A tryptophan on one helix of the polyhydroxyalkanoic acid system protein from Methylobacterium offered its broad ring to a small helical binder, the subject of the steps below. All structures and binding outcomes described here were computed, and none was measured.

The target sequence was: MPKRLTITVPHALGAAEVRRRIDLHMDWAFRRLEAEKIRVEAEDWLGNRRAFSGSGYGQTARVAIQVADDALEVEALVPWMASLFAPVIESVGRHYVGRLLSDEAA

The 83-residue minibinder began as: DEKIKEILKEIVNVIVFIFKVGEVINKDFKNKDKREEGLEKIKKIGEKFIKKLAGADVDDDEIKRLEKAFEKLFEKLEEEADD

Predicted complex (target, then binder):
């Protein structure tokens, strides 16, 4: 049974700028993931929401992002192991996604 | 532009870590006879992941927080194995 994880990352960029950063760098990130043997498929934007799926190493995961004016919400549907790794995923994910959405990454 | 790619590399490393650990759990953790071997593999994967973060601009306090998260993770995995 998949488990749902939710990470909320505050930002001060506004939704349009966050979407711009995601679209600008998405292909590079997907090529890096494919080089690590993780195949990624992305759906089109539906408003400020976008969904992705990844597969590799015998695993499948789905991720959806919701972009608000003051926060990015990331929902992940991972195998039951997600509850086992939630603290690590939340700590490291919040750190790097927060940096990606900071003025330093502009 | 180069700074953003460095940040994205670390996000990719997190994703790869999750997928590799999931493989070990599915193969080794459901088999009671292989659980100790699976824990050792996850520990090695975690150590490599932490070393990559130490090579980035993650400060020592964040590394300590990650190490505590791994300790909690190993405790949780042992509880799941016993139940």
């Amino acid at each position: 049974m998949p488990k749902r994880l939710t990470i909320t990352v505050p930002h001060a960029l506004g939704a349009a700028e966050v979407r711009r950063r995601i679209d600008l760098h998405m292909d590079w990130a997907f090529r890096r993931l494919e080089a690590e043997k993780i195949r990624v498929e992305a759906e089109d934007w539906l408003g400020n929401r976008r969904a992705f799926s990844g597969s590799g190493y015998g695993q499948t995961a789905r991720v959806a992002i919701q972009v608000a004016d003051d926060a990015l919400e990331v929902e992940a549907l991972v195998p039951w192991m997600a509850s086992l790794f939630a603290p690590v995923i939340e700590s490291v994910g919040r750190h790097y996604v927060g940096r990606l959405l900071s003025d330093e990454a502009a | 532009d180069e700074k953003i790619k460095e940040i994205l590399k670390e996000i990719v490393n997190v994703i790869v870590f999750i997928f590799k650990v999931g493989e070990v759990i599915n193969k080794d953790f459901k088999n009671k006879d292989k659980r100790e071997e699976g824990l050792e593999k996850i520990k090695k994967i975690g150590e490599k992941f932490i070393k990559k973060l130490a090579g980035a601009d993650v400060d020592d306090d964040e590394i300590k927080r990650l190490e505590k998260a791994f300790e909690k993770l190993f405790e949780k995995l042992e509880e799941e194995a016993d139940d």

Its first helix ran from target His25 and Trp28, past target Leu33, to target Tyr57 and Gln59. Its second helix reached target Val92 and Tyr96, and its third covered target Leu84, Phe85 and Val88. Each step mutated the running best, initially this design. Residues belong to the binder unless marked as the target's.

In step 1, the p.Lys5Gln/p.Phe19Leu variant was assessed and was predicted to bind about as strongly as the running best. Gln5 lay against target Trp28, as lysine had. Leu19 kept target Ile38, Tyr57 and Gln59 but lost the ring's reach to target Gly54, Ser55, Gly56 and Ala61. That wider coverage was apparently dispensable here. Neither mutation was kept.

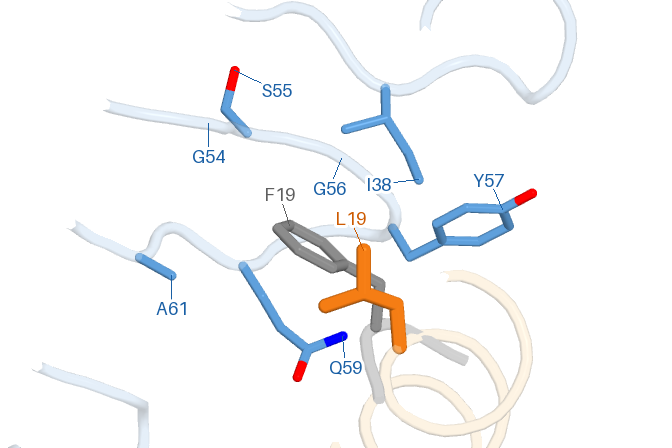
Position 19 in p.Phe19Leu, with the old side chain gray, the new one orange, and target residues including Ile38, Tyr57 and Gln59 blue. Each close-up shows one of several predicted models, with close polar atoms joined by dashes; the discussion ignores those that don't recur across predictions.

Step 2, p.Asp1Pro/p.Leu8Glu/p.Leu73Val, amounted to a neutral change in predicted binding and was set aside. Glu8 gave up leucine's contacts with target His25 and Leu100 but stayed on target Trp28 and hydrogen-bonded to target Tyr96, perhaps in compensation. Pro1 only grazed the target, and Val73 retained target Leu84 and Phe85.

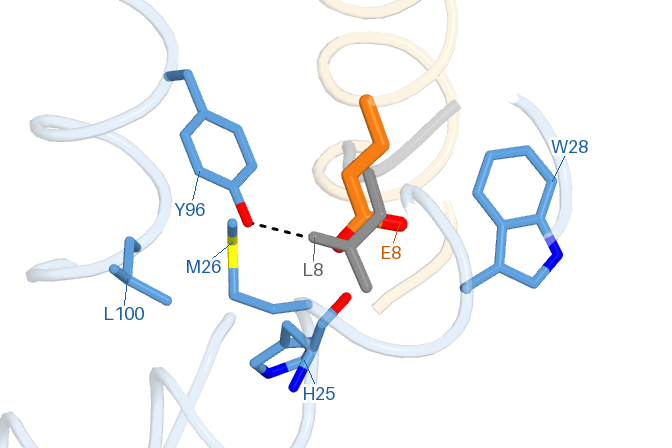
The p.Leu8Glu site among target His25, Trp28, Tyr96 and Leu100.

Step 3 tested p.Asp1Ser/p.Lys9Ser, and the computed verdict was beneficial. Lys9 had rested on target Trp28, whereas Ser9 hydrogen-bonded to target Arg32. Removing a positive charge near that arginine may have helped. Ser1 made no lasting contact where aspartate had brushed target His25, but its contribution could not be separated. Both serines entered the running best.

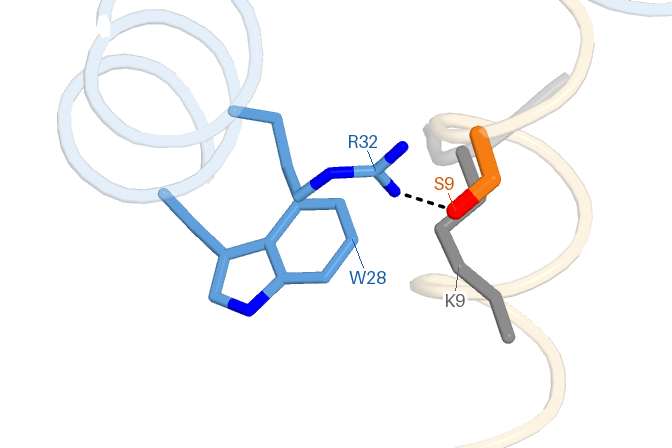
The p.Lys9Ser site beside target Trp28 and Arg32.

In step 4, according to the model, p.Ser9Gly/p.Arg65Lys/p.Leu73Ile probably did not alter affinity. Gly9 lost the hydrogen bond to target Arg32, Lys65 lost one to target Ser91, and Ile73 touched target Phe85 but no longer target Leu84. Either these bonds mattered little, or new packing elsewhere, such as Val14 on target Val92, offset them. The running best stood.

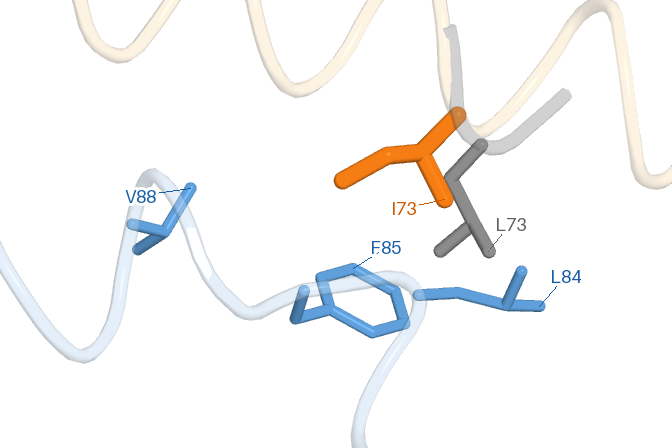
The p.Leu73Ile site with target Leu84, Phe85 and Val88, the old binder overlaid on the new pose.

Step 5 changed the binder by p.Glu10Lys/p.Ala69Val, with no net effect on predicted binding. Position 10 stayed against target Tyr96 despite the charge reversal, suggesting that this contact did not depend on charge. Val69 met target Val88 where alanine had met target Phe85, exchanging one nonpolar partner for another. The pair was dropped.

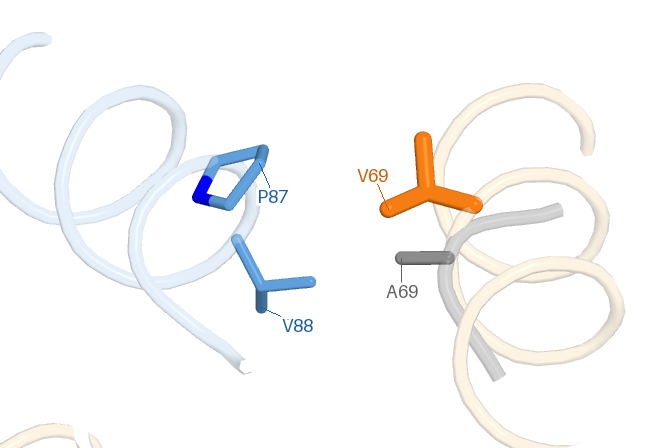
The p.Ala69Val site near target Pro87 and Val88, with the old binder superimposed on the new pose.

When p.Ser9Asp/p.Glu10Ala was introduced in step 6, modelled binding was left essentially unchanged. Asp9 turned the hydrogen bond with target Arg32 into a salt bridge, and even alanine at position 10 reached target Tyr96. Pairing charges requires shedding bound water, a cost that may have cancelled the attraction. Neither mutation was retained.

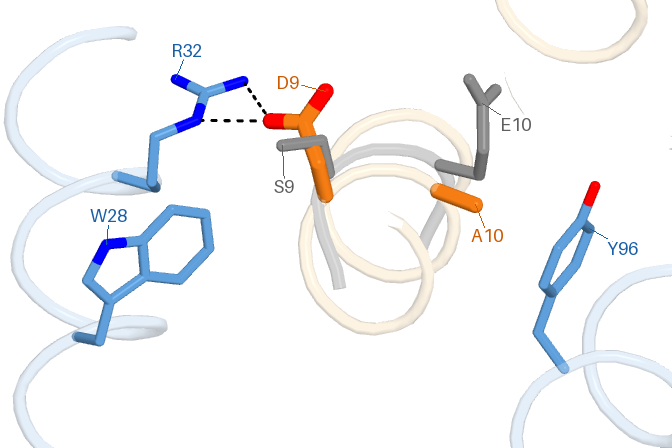
The p.Ser9Asp/p.Glu10Ala sites with target Trp28, Arg32 and Tyr96.

Step 7 assessed p.Glu10Val/p.Phe19Arg/p.Glu80Gln, and the variant was expected to bind about as well as the running best. Arg19 covered less surface than the ring but held target Ile38 and Tyr57 and hydrogen-bonded to the backbone of target Glu36. Val10 kept target Tyr96, and Gln80 settled against target Trp80. The whole pose shifted, obscuring individual effects, and the variant was not adopted.

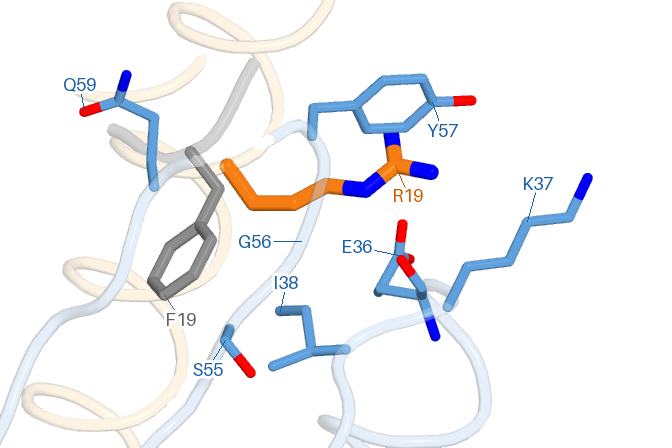
The p.Phe19Arg site among target Glu36, Ile38, Tyr57 and Gln59.

Step 8, p.Ile11Phe/p.Asn13Asp/p.Phe17Ala, could be thought of as neutral for predicted binding. Phe11 exchanged target Tyr96 for target Ile89, Val92 and Gly93, and Asp13 formed a salt bridge with target Arg32. Ala17, however, no longer reached target Phe85. Gains and losses may have balanced, and nothing was carried forward.

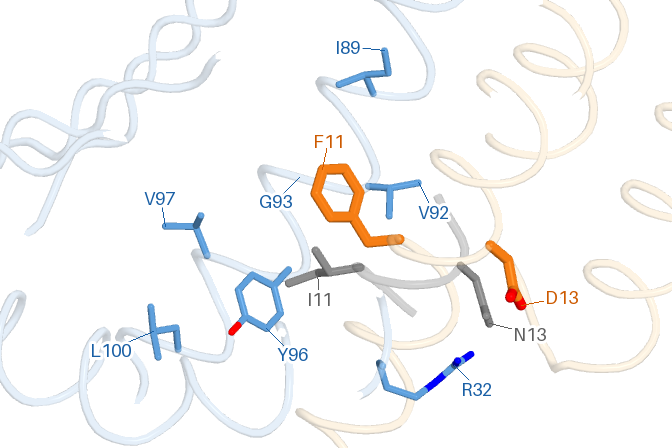
The p.Ile11Phe/p.Asn13Asp sites with target Arg32, Ile89, Val92 and Tyr96.

For p.Val12Tyr/p.Leu73Val in step 9, the computed verdict was detrimental. Tyr12 kept valine's partners, target Arg32 and Leu33, and added target Glu36, while Val73 remained on target Leu84 and Phe85. Because Val73 had been tolerated in step 2, suspicion fell on the tyrosine, possibly too bulky to sit so near the target helix. The variant was discarded.

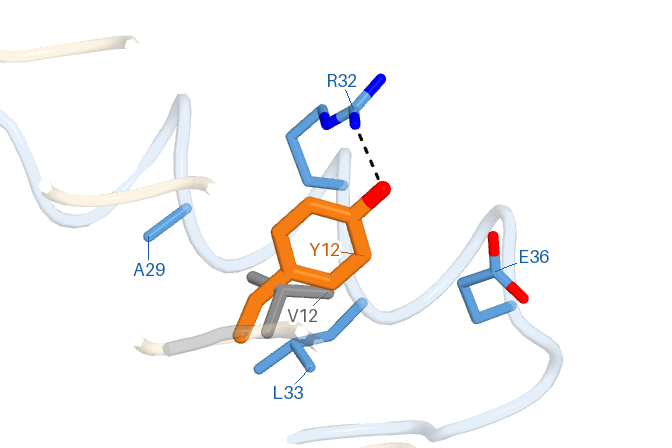
The p.Val12Tyr site facing target Ala29, Arg32, Leu33 and Glu36.

In step 10, the model indicated that p.Lys3Val/p.Leu8Phe/p.Leu73Ile probably boosted affinity. Val3 removed a positive charge from beside target Arg99 and lay against target Glu104 and Ala105. Phe8 traded target Leu100 for target Ile22 while keeping target His25 and Trp28, plausible partners for an aromatic ring. Ile73 touched the same residues as leucine. Relief of repulsion and better packing could both have contributed, and all three mutations joined the running best.

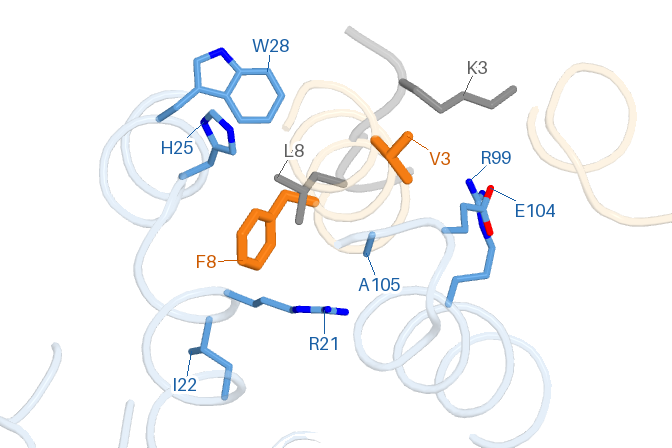
The p.Lys3Val/p.Leu8Phe sites with target Ile22, His25, Trp28, Arg99 and Glu104.

Step 11 altered the binder by p.Glu23Asn/p.Val58Met, and a predicted enhancement followed. Asn23 stayed on target Tyr57 without glutamate's charge. Met58 kept valine's contact with target His95 and extended to target Val92, while Glu62 gained a hydrogen bond to that histidine. The longer, flexible side chain may have filled space beside the target helix, although neither mutation was tested alone. Both were carried forward.

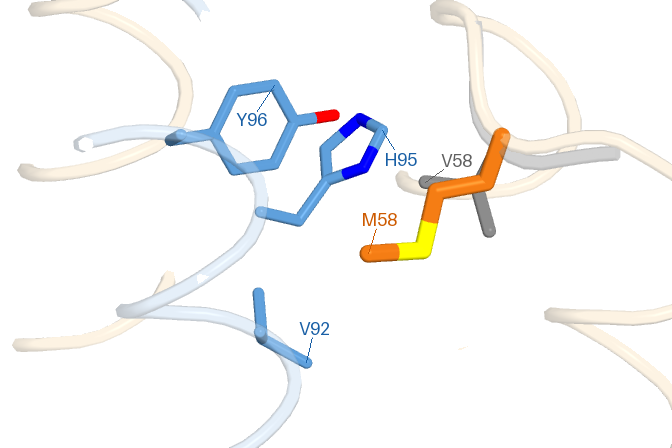
The p.Val58Met site beside target Val92, His95 and Tyr96.

When step 12 introduced p.Ile18Leu/p.Gly46Lys/p.Glu75Lys, computed binding stayed much the same. Leu18 kept target Ile89 and exchanged target Pro79 for target Val78 and Ala82, so this nonpolar patch seemed to accept either isomer. Positions 46 and 75 had no stable target contact before or after. The running best was unchanged.

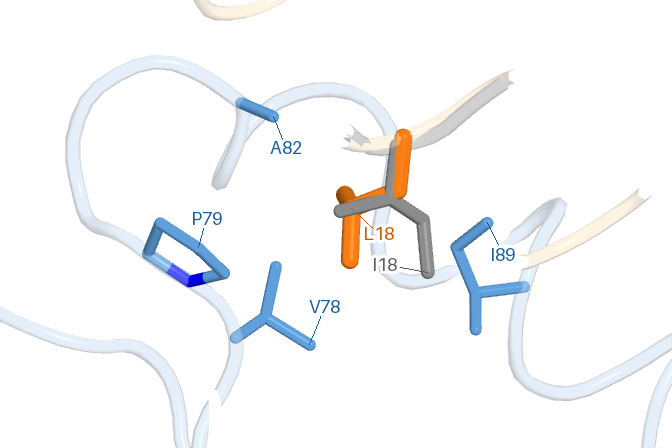
The p.Ile18Leu site among target Val78, Pro79, Ala82 and Ile89.

Assessed in step 13, the p.Ala69Ser/p.Ile73Leu variant was predicted to bind less strongly than the running best and was dropped. Ser69, like alanine, only skimmed target Val88, and Leu73 kept target Leu84 and Phe85. The contacts did not explain the decline.

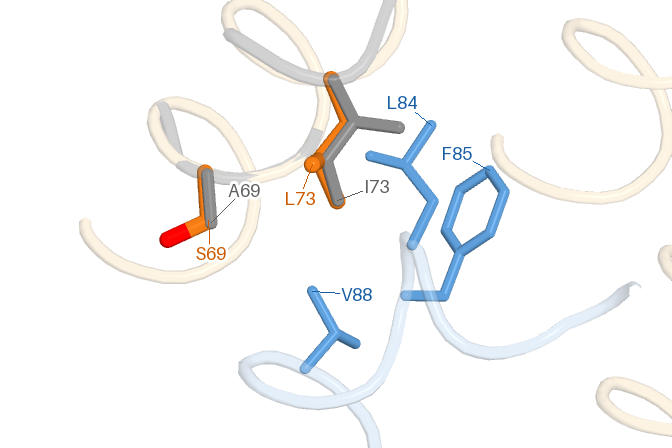
The p.Ala69Ser/p.Ile73Leu sites with target Leu84, Phe85 and Val88.

Step 14, p.Val16Arg/p.Ile25Lys, counted as a neutral change in modelled binding. Arg16 added a salt bridge to the existing contact with target Glu36, whereas Lys25 largely lost isoleucine's hold on target Met81. An electrostatic gain may have offset a hydrophobic loss. Neither mutation was kept.

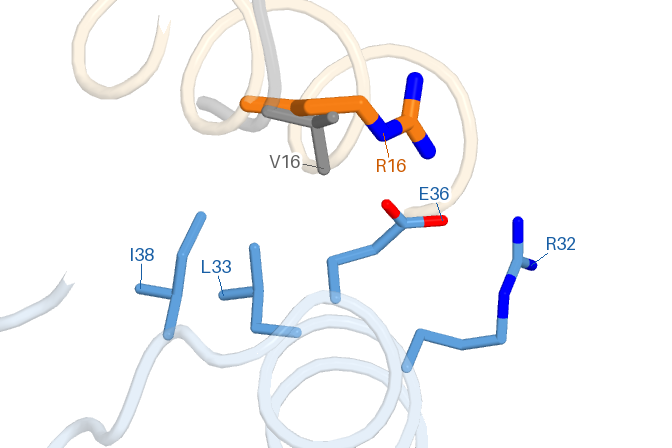
The p.Val16Arg site near target Arg32, Leu33, Glu36 and Ile38.

Step 15 evaluated p.Phe8Leu/p.Asn26Ile, and the predicted effect was detrimental. Leu8 regained target Leu100 but lost target Ile22, and the backbone hydrogen bond between Ser1 and target His25 disappeared. Ile26 met target Gln59 instead of target Met81. The result agreed with step 10 in suggesting a useful ring at position 8, though Ile26 could have shared the blame. The running best remained in place.

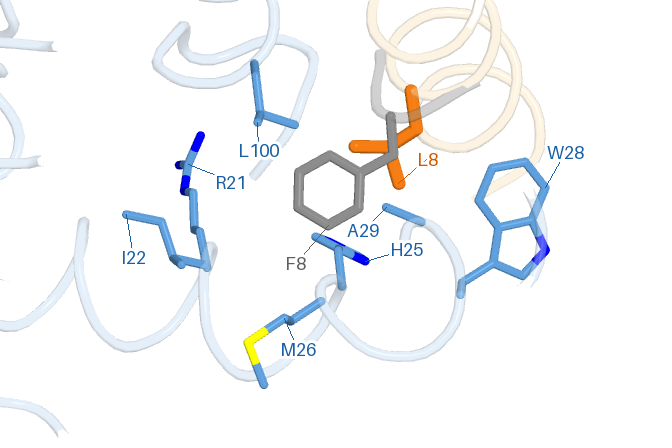
The p.Phe8Leu site among target Ile22, His25, Trp28 and Leu100.

In step 16, by the model's estimate, p.Val12Lys/p.Met58Tyr/p.Ile73Phe probably lowered affinity by a large margin. Lys12 lost target Ala29 and placed a positive charge against target Arg32. Tyr58 added target Tyr96, Phe73 kept its predecessor's partners, and Phe8 came away from target Trp28. As in step 9, a larger residue at position 12 was a plausible cause, but any of the three might have crowded the interface. All were rejected.

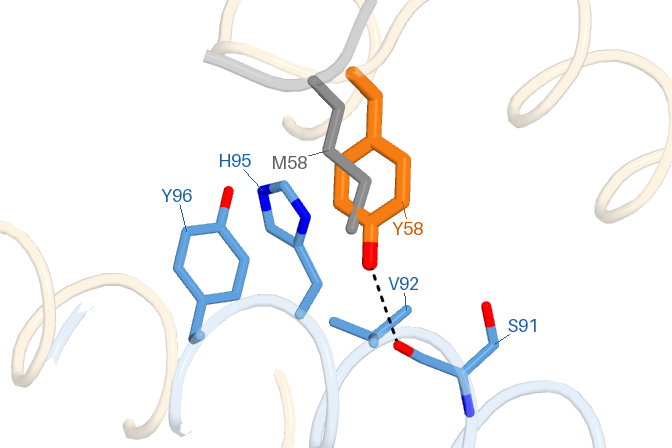
The p.Met58Tyr site beside target Ser91, Val92, His95 and Tyr96.

Step 17 changed the binder by p.Gly22Phe/p.Ala56Lys, and predicted binding was impaired. Phe22 pressed against target Gln59, Pro79 and Ala82, where glycine had made only glancing contact, and Lys56 stayed at the fringe of target Tyr96. Meanwhile Ile18 lost target Pro79, and Phe19 lost its backbone hydrogen bond with target Gln59, suggesting that the new ring displaced its neighbours. The pair was not kept.

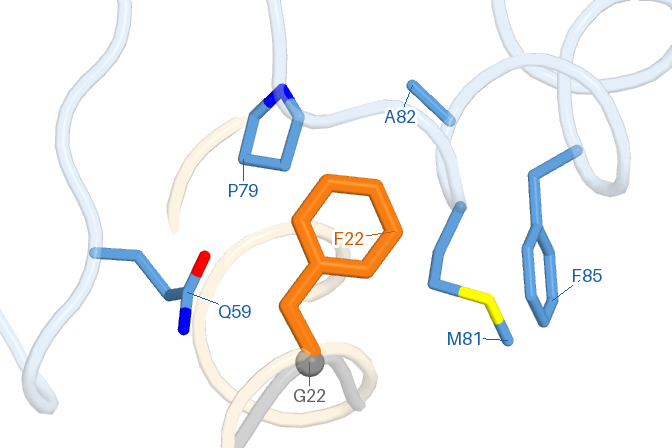
The p.Gly22Phe site among target Gln59, Pro79, Met81 and Ala82.

The overall best was therefore the design from step 11. It carried p.Asp1Ser/p.Lys3Val/p.Leu8Phe/p.Lys9Ser/p.Glu23Asn/p.Val58Met/p.Leu73Ile and was predicted to bind far better than the starting design, with a confidently modelled interface.

Its sequence was: SEVIKEIFSEIVNVIVFIFKVGNVINKDFKNKDKREEGLEKIKKIGEKFIKKLAGADMDDDEIKRLEKAFEKIFEKLEEEADD

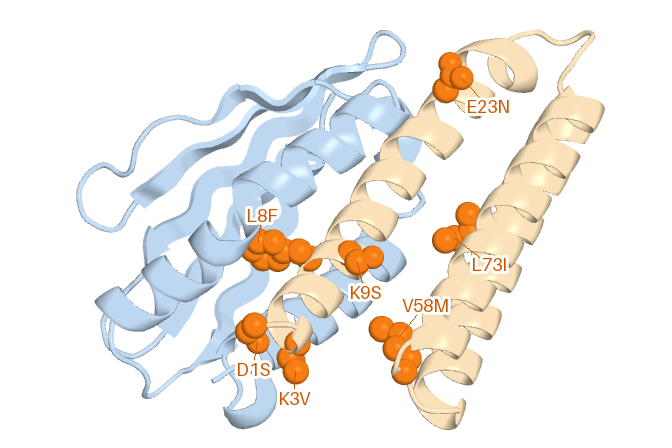
The whole final complex, with the target pale blue, the binder pale orange and side chains differing from the start as orange spheres.

Taken together, the predictions favored a largely hydrophobic first helix as the core of the interface. Ile4 and Ile7 covered target Leu100, an aromatic Phe8 met target Ile22, His25 and Trp28, and a compact Val12 fitted against target Ala29, Arg32 and Leu33. Farther along, an aliphatic residue at position 18 faced target Ile89, and Phe19 spread over the target's strands, although leucine and arginine were tolerated there. From the rest of the binder, the favored design placed Asp57 against target Arg99, a flexible Met58 on target Val92 and His95, and nonpolar Leu66, Phe70, Ile73 and Leu77 over the patch of target Leu84, Phe85 and Val88.

The predictions also favored uncharged replacements for the lysines at positions 3 and 9, both near target arginines, while position 10 accepted varied side chains. They disfavored variants with bulk at positions 12 or 22, or with Phe8 or Ile73 returned to leucine, and variants with added salt bridges showed no net gain. Because every step combined mutations, each preference at a single position remained an inference.